# Tuning a minibinder against GDP-mannose pyrophosphatase

The starting design is a 70-residue minibinder that lays two helices across the strands and loops of a bacterial GDP-mannose pyrophosphatase. Every structure and every verdict on binding here comes from computation, not from experiment.

Target sequence: MSGVLPWERKEIHRLSDCRIFDVFESVSLSPLTNKEHSFYYIDTADWVNVIPVTDNNEVVMVKQFRHGSQEITLEIPGGIVDPGEDPEKAAIRECAEETGYSLGSIFSLGSFNPNPAIFSNRLHTFVGANCFQNSQIKNTNTEQTEVELVDIGKLSQLLTDGTIDHALVNATLWKWLYQSQSS

Starting design: NDERLEGDRRYLARLQYRAAQAQKELAEDPGGPQAPRLKARIPMLQSQIAIIQEQIRELEAELDDDDDDQ

Backbone model:
């Protein structure tokens, strides 16, 4: 049998409710020692992001302030999946809300496990083609975004020089760039 | 209280959603490259669902109790 075995989760305790996420303690049984240990994790809604591509070979990106790292980041549109919402619909909605762009078509790039050490959710990723601006940005009271159009030909440079350094944005854009060249 | 019960019900709903999505994905491509991960993930989600369901039942019983010690 493999040397890496799953642990048995025996108890689950919610420690805090931080509105958009919850902090949990789980008490899990070691398969090696048969002793219980506490582990901590965050549960939140699944996430989406989308690469909106214009007919001019530009990606519609967003700048926004991120409270966790206290910095303005260059990202692709994204957000949370609302209760009962299909991830593809969430991607379309978030793109429209954050950028004012609608998508002509949309394709799944699959999903990622964002941070399996402490997060329980998944990130669902998409590409939107033939996107066009047909509305105003509709940010919430706590969200502010600014659109930046980025030539696809410049993405590799921005990814490698750290201008785009959000890890999940990097994962999504590099996966898309590789697949676009290899297919 | 009501806040604790609401929080536990929210978590249960997320677990049930993820279990349903994993089951659907496996059914749509049972021999696909994601099948081993999904086959391992589904029992783990079901185990967590069972734990939270029991905790909710216990809290509901406490709230419905006619205990005079209110």
């Amino acid at each position: 049998m493999s040397g890496v075995l799953p642990w048995e989760r025996k108890e689950i305790h919610r420690l805090s409710d931080c509105r958009i996420f919850d902090v949990f303690e789980s008490v899990s049984l070691s398969p090696l020692t048969n002793k219980e240990h506490s582990f901590y994790y965050i549960d939140t809604a699944d996430w989406v992001n989308v690469i909106p591509v214009t007919d001019n070979n530009e990606v519609v990106m967003v700048k926004q302030f991120r409270h966790g790292s206290q910095e303005i980041t260059l990202e692709i549109p994204g957000g949370i999946v609302d209760p009962g919402e299909d991830p593809e619909k969430a991607a379309i909605r978030e793109c429209a809300e954050e950028t004012g762009y609608s998508l002509g078509s949309i394709f799944s790039l699959g999903s990622f496990n964002p941070n399996p050490a402490i997060f329980s959710n998944r990130l669902h990723t998409f590409v939107g083609a033939n996107c066009f601006q047909n509305s105003q940005i509709k940010n919430t009271n706590t969200e502010q975004t600014e659109v930046e159009l980025v030539d696809i030909g410049k993405l590799s440079q921005l990814l490698t020089d750290g201008t785009i350094d959000h890890a999940l944005v990097n994962a999504t854009l590099w996966k898309w760039l590789y697949q676009s060249q290899s297919s | 209280n009501d806040e604790r019960l609401e929080g536990d019900r929210r978590y249960l709903a997320r677990l049930q959603y993820r279990a349903a999505q994993a089951q659907k994905e496996l059914a749509e491509d049972p021999g696909g490259p994601q099948a081993p991960r999904l086959k391992a993930r589904i029992p783990m989600l079901q185990s967590q669902i069972a734990i939270i369901q029991e905790q909710i039942r216990e809290l509901e019983a406490e709230l419905d109790d006619d205990d005079d010690d209110q």

On the binder's first helix, R10, R14 and R18 form salt bridges with a spread of target aspartates: D17, D22, D43 and D46. Binder Y11 rests among target I12, F24, Y41 and D43. On the second helix, Q48, I51, I52 and Q55 line the target strand that carries R9 and I12.

Each candidate mutates the current lead, meaning the best design so far, and is compared with it.

## R to Q at position 10, Y to V at position 11

What happens with glutamine and valine at these first-helix sites?

Result: The candidate comes out behind in the prediction and is dropped. Binder R10 pairs with target D17 and D22, while binder Y11 supplies ring contacts and a hydrogen bond to target Y41. The mutant cannot be placed reliably, and either loss could be responsible.

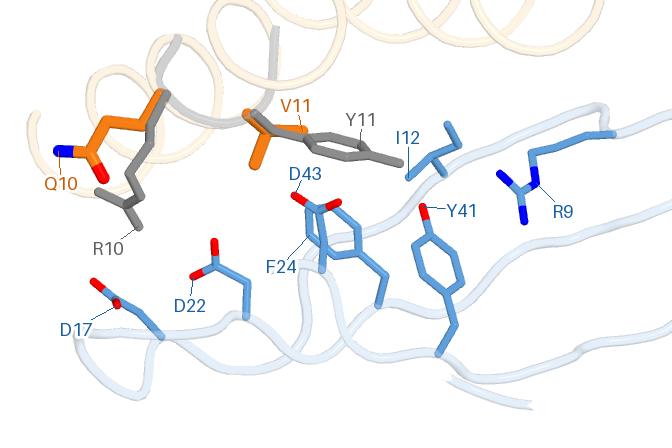
R to Q at position 10 and Y to V at position 11 near target D17, D22, F24 and Y41, with old side chains gray, new ones orange and target residues blue. These views use one predicted model apiece and draw its polar contacts as dashes; the text counts only contacts that most of the models share.

## Y to K at position 11

Can lysine stand in for the tyrosine?

Result: The mutation is predicted to be harmful, so Y11 stays. Lysine could in principle pair with target D43, but no dependable binding mode emerges. A flexible, charged chain probably suits target I12, F24 and Y41 less well than a flat ring does.

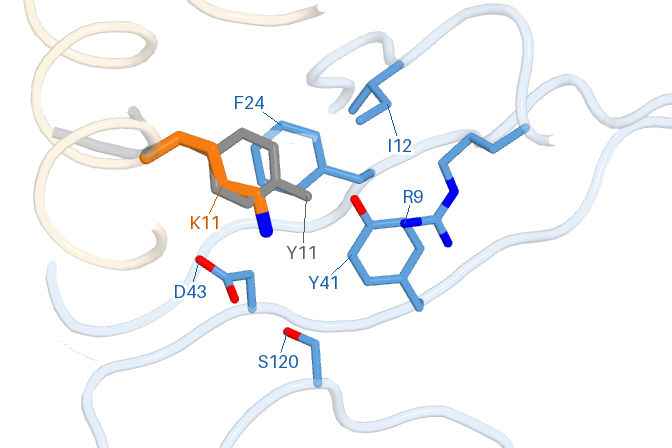
Y to K at position 11, beside target F24, Y41 and D43.

## Y to M at position 11, S to E at position 47

How about methionine here, plus glutamate on the second helix?

Result: This pair falls behind in the prediction, and its placement is uncertain. Binder S47 has no stable target contact to lose, so suspicion falls on methionine, which is hydrophobic but lacks tyrosine's ring and hydroxyl. The two effects cannot be separated, however.

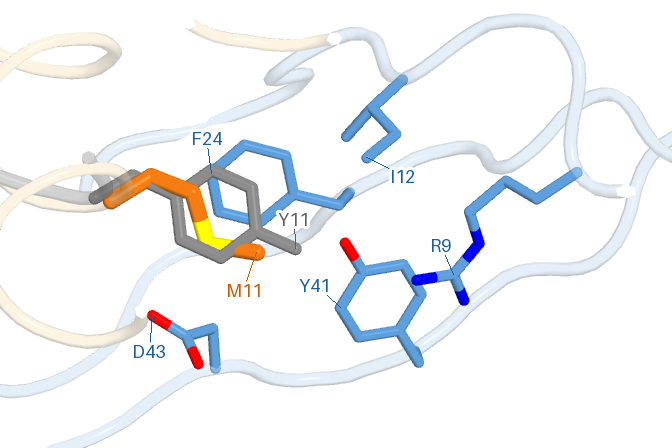
Y to M at position 11, with target I12, F24 and Y41.

## Q to D at position 48, I to V at position 56

What do aspartate and valine do on the second helix?

Result: The candidate comes out ahead in the prediction and becomes the current lead. Binder Q48 hydrogen-bonds to target R9; D48 makes that a salt bridge and still touches target I12. Position 56 stays off the interface, and binder R14 loses its bridge to target D22. The new charge pair is a plausible cause, though it is not tested alone.

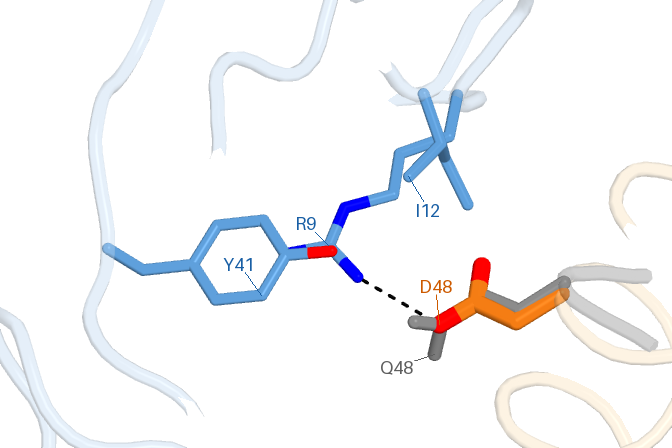
Q to D at position 48, near target R9 and I12.

## G to S at position 7, R to Y at position 14

How does the first helix take a serine and a tyrosine?

Result: It lands far behind in the prediction, with no trustworthy docked arrangement. Binder G7 only grazes the target, whereas binder R14 bridges to target D43 and lies against T44 and A45. Losing that arginine looks like the larger cost.

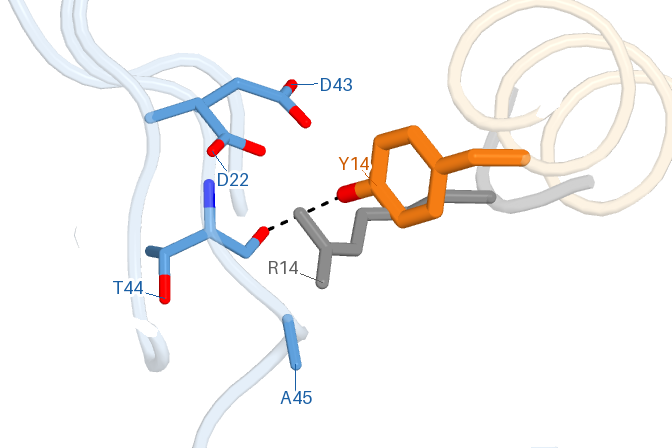
R to Y at position 14, with target D43, T44 and A45.

## Y to R at position 17

Does arginine farther along the first helix change anything?

Result: The mutation is predicted to be harmless, but offers no gain and is not kept. Binder Y17 hydrogen-bonds to the backbone of target E85, while R17 merely brushes target P83 and G84. That hydrogen bond appears dispensable.

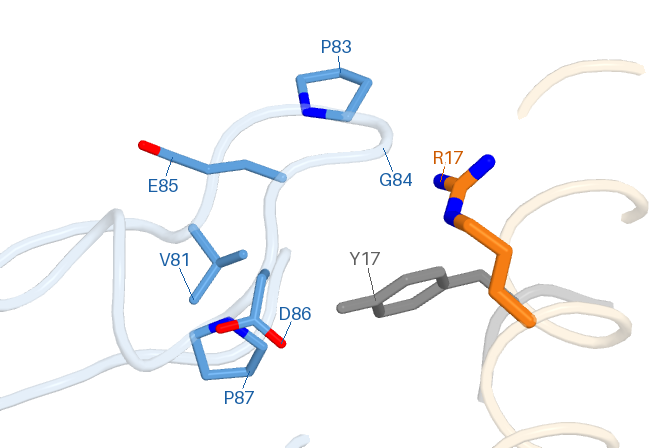
Y to R at position 17, beside target P83, G84 and E85.

## R to L at position 14, R to F at position 18

What if both arginines become hydrophobic?

Result: The pair is predicted to be very harmful. In the current lead both bridge to target D43, and R18 also reaches target D46, N121 and the backbone of T44. The mutant has no reliable placement, plausibly because neither replacement can answer those acidic groups.

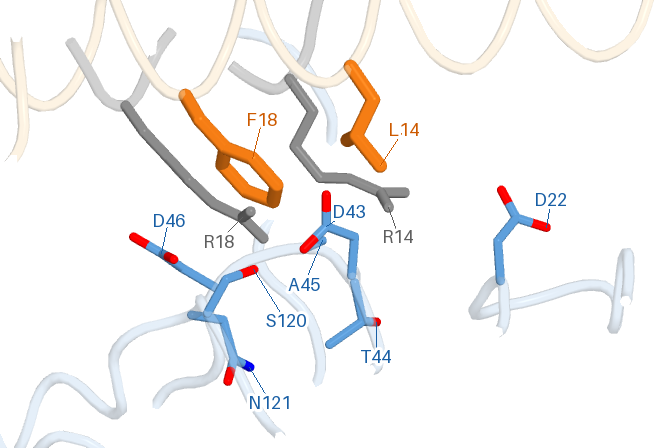
R to L at position 14 and R to F at position 18, near target D43, T44 and D46.

## R to K at position 4, R to E at position 41

How do a conservative swap on the first helix and a charge reversal on the second fare?

Result: The candidate comes out level in the prediction, and the current lead stands. Like R4, binder K4 skims target R14. Binder E41 gives up a faint contact with target S120, while binder R37 settles against target R122. Both mutated sites seem peripheral.

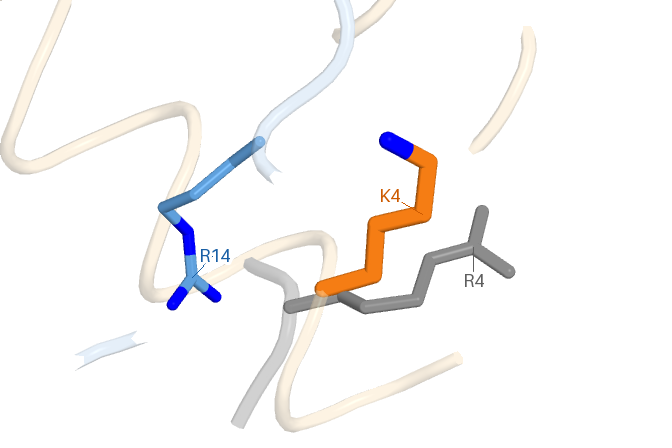
R to K at position 4, next to target R14.

## Q to Y at position 21

What does tyrosine do at this first-helix site?

Result: It is predicted to be helpful and joins the current lead. Binder Q21 hardly reaches target P87, but Y21 rests against it. Aromatic rings often sit well on proline, which probably explains the gain.

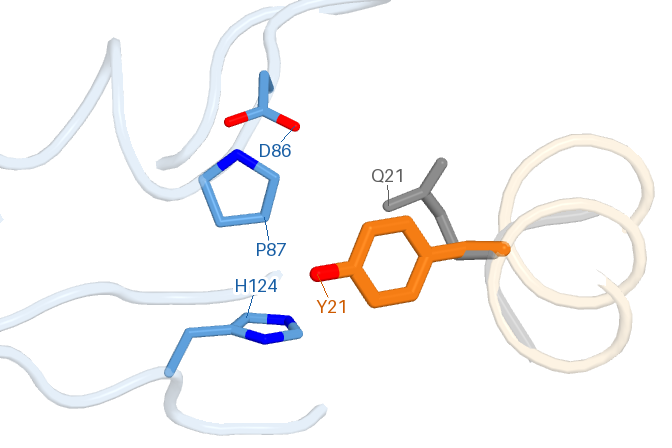
Q to Y at position 21, with target D86, P87 and H124.

## R to L at position 14, D to R at position 48

What follows when one helix loses an arginine and the other gains one?

Result: The candidate finishes far behind in the prediction. It removes the binder's salt bridges from R14 to target D43 and from D48 to target R9. Binder R48 might also repel target R9, but the modelled complex is too uncertain to confirm this.

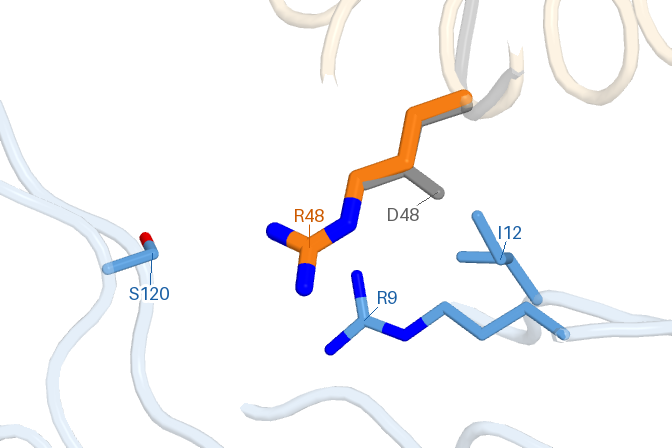
D to R at position 48, overlaid on the earlier design's pose, near target R9 and I12.

## Y to W at position 17, I to M at position 52

How do tryptophan on the first helix and methionine on the second compare?

Result: Together they come out ahead in the prediction, and both carry forward. Binder Y17 touches target G84 and the E85 backbone; W17 instead spreads across target D46, V81 and P87. Binder M52 keeps the contact with target I12, and binder R14 picks up target A45. The broader ring may fit these loops better, though methionine could contribute.

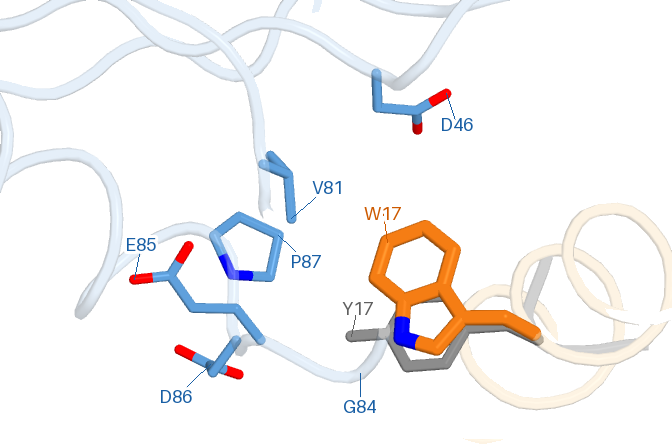
Y to W at position 17, among target D46, V81 and P87.

## R to D at position 4

Does reversing a charge near the binder's start matter?

Result: The prediction is essentially unchanged, so R4 stays. Binder D4 turns a glancing contact with target R14 into a salt bridge. It may add little because binder D8 already pairs with that arginine.

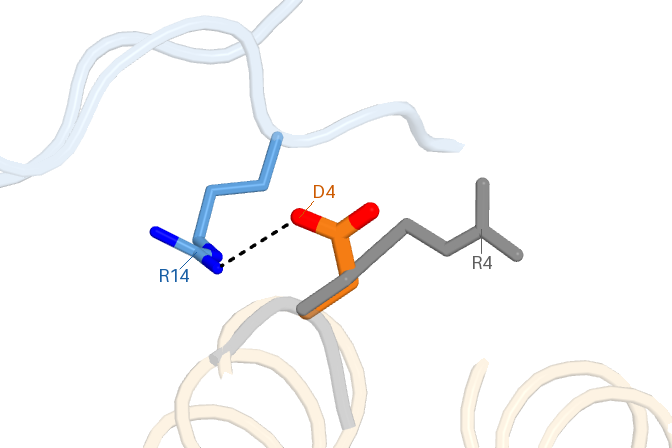
R to D at position 4, beside target R14.

## A to L at position 19

What about a bulkier side chain here on the first helix?

Result: Leucine is predicted to be harmless, without benefit, and is left out. Neither residue holds a contact with the target. Binder D8 loses its bridge to target R14, at no evident cost.

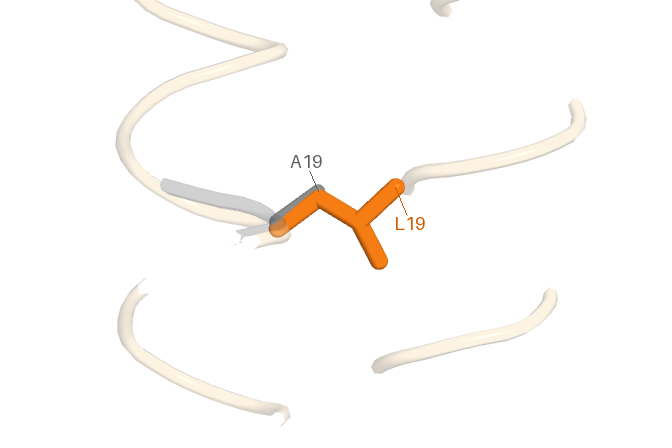
A to L at position 19, with no target residue close enough to draw.

## R to F at position 14

Can phenylalanine replace this arginine when nothing else changes?

Result: The mutation is predicted to be very harmful and is discarded. Binder F14 still touches target A45, but the D43 salt bridge and T44 contact vanish. This isolates position 14 and suggests that bulk cannot replace its charge, consistent with the tyrosine and leucine candidates.

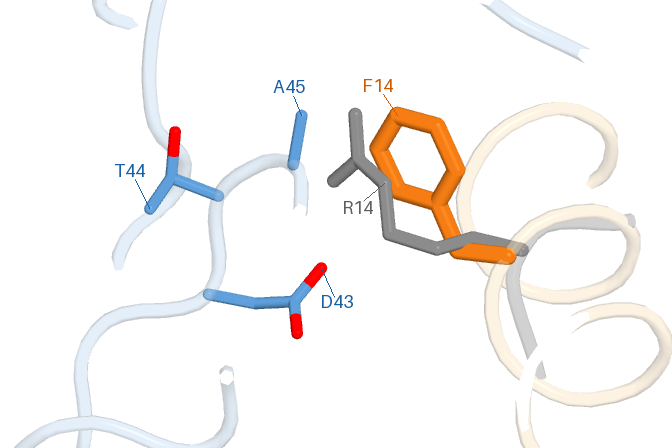
R to F at position 14, with target D43, T44 and A45.

## Q to N at position 55

What does shortening this second-helix amide do?

Result: The candidate moves ahead in the prediction and becomes the current lead. Both amides hydrogen-bond to the backbone of target I12, and binder I51 gains a contact with target E11. The shorter chain may seat the helix more snugly, but its own contacts do not explain the gain.

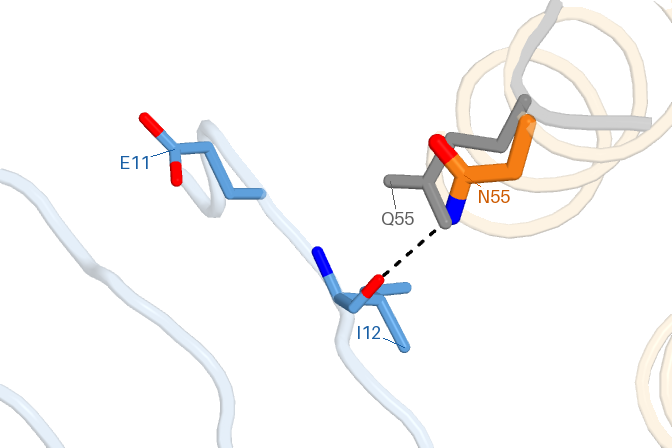
Q to N at position 55, near target E11 and I12.

## Y to R at position 11, R to N at position 18

How does the first helix fare with its arginines rearranged?

Result: This candidate comes out far behind in the prediction. Binder R11 keeps contacts with target F24 and Y41 and bridges to D43, but sits near the positive target R9. Binder N18 holds none of R18's contacts, and binder W17 loses target D46. Either mutation could drive the drop.

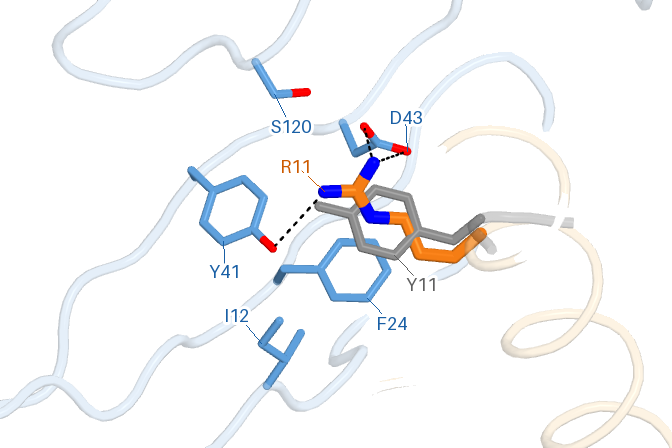
Y to R at position 11, with target F24, Y41 and D43.

## The final design

The best design overall comes out far ahead of the start in the prediction, with a confidently modelled interface. It carries Y to W at position 17, Q to Y at position 21, Q to D at position 48, I to M at position 52, Q to N at position 55 and I to V at position 56.

Final sequence: NDERLEGDRRYLARLQWRAAYAQKELAEDPGGPQAPRLKARIPMLQSDIAIMQENVRELEAELDDDDDDQ

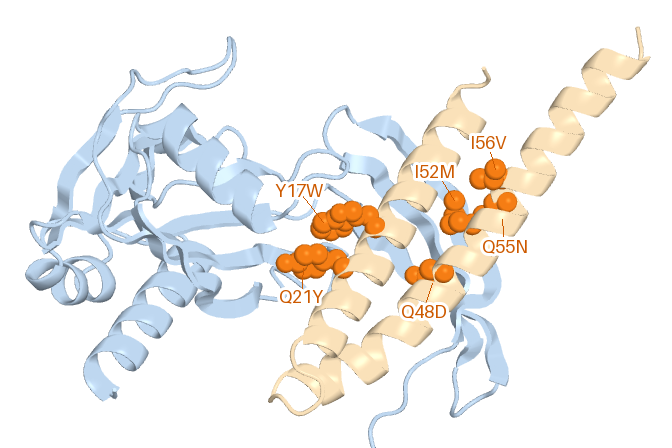
The whole final complex, with the target pale blue, the binder pale orange and side chains that differ from the start as orange spheres.

## What this target wants from a binder

On the first helix, the predictions favor arginines at positions 14 and 18 facing the acidic patch of target D43 and D46, although only position 14 is tested alone. They prefer tyrosine at position 11, against target F24 and Y41. Aromatic rings suit the area around target P87: tyrosine at position 21 and probably tryptophan at 17.

On the second helix, they favor aspartate at position 48 opposite target R9, hydrophobic side chains at 51 and 52 around target I12, and asparagine at 55 bonding to that residue's backbone.

Mutations tried at binder positions 4, 19 and 41 make little predicted difference, even when one adds a salt bridge. The predictions argue against removing the ring at position 11, replacing the arginines at 14 and 18 with uncharged residues and, more tentatively, placing positive charge beside target R9.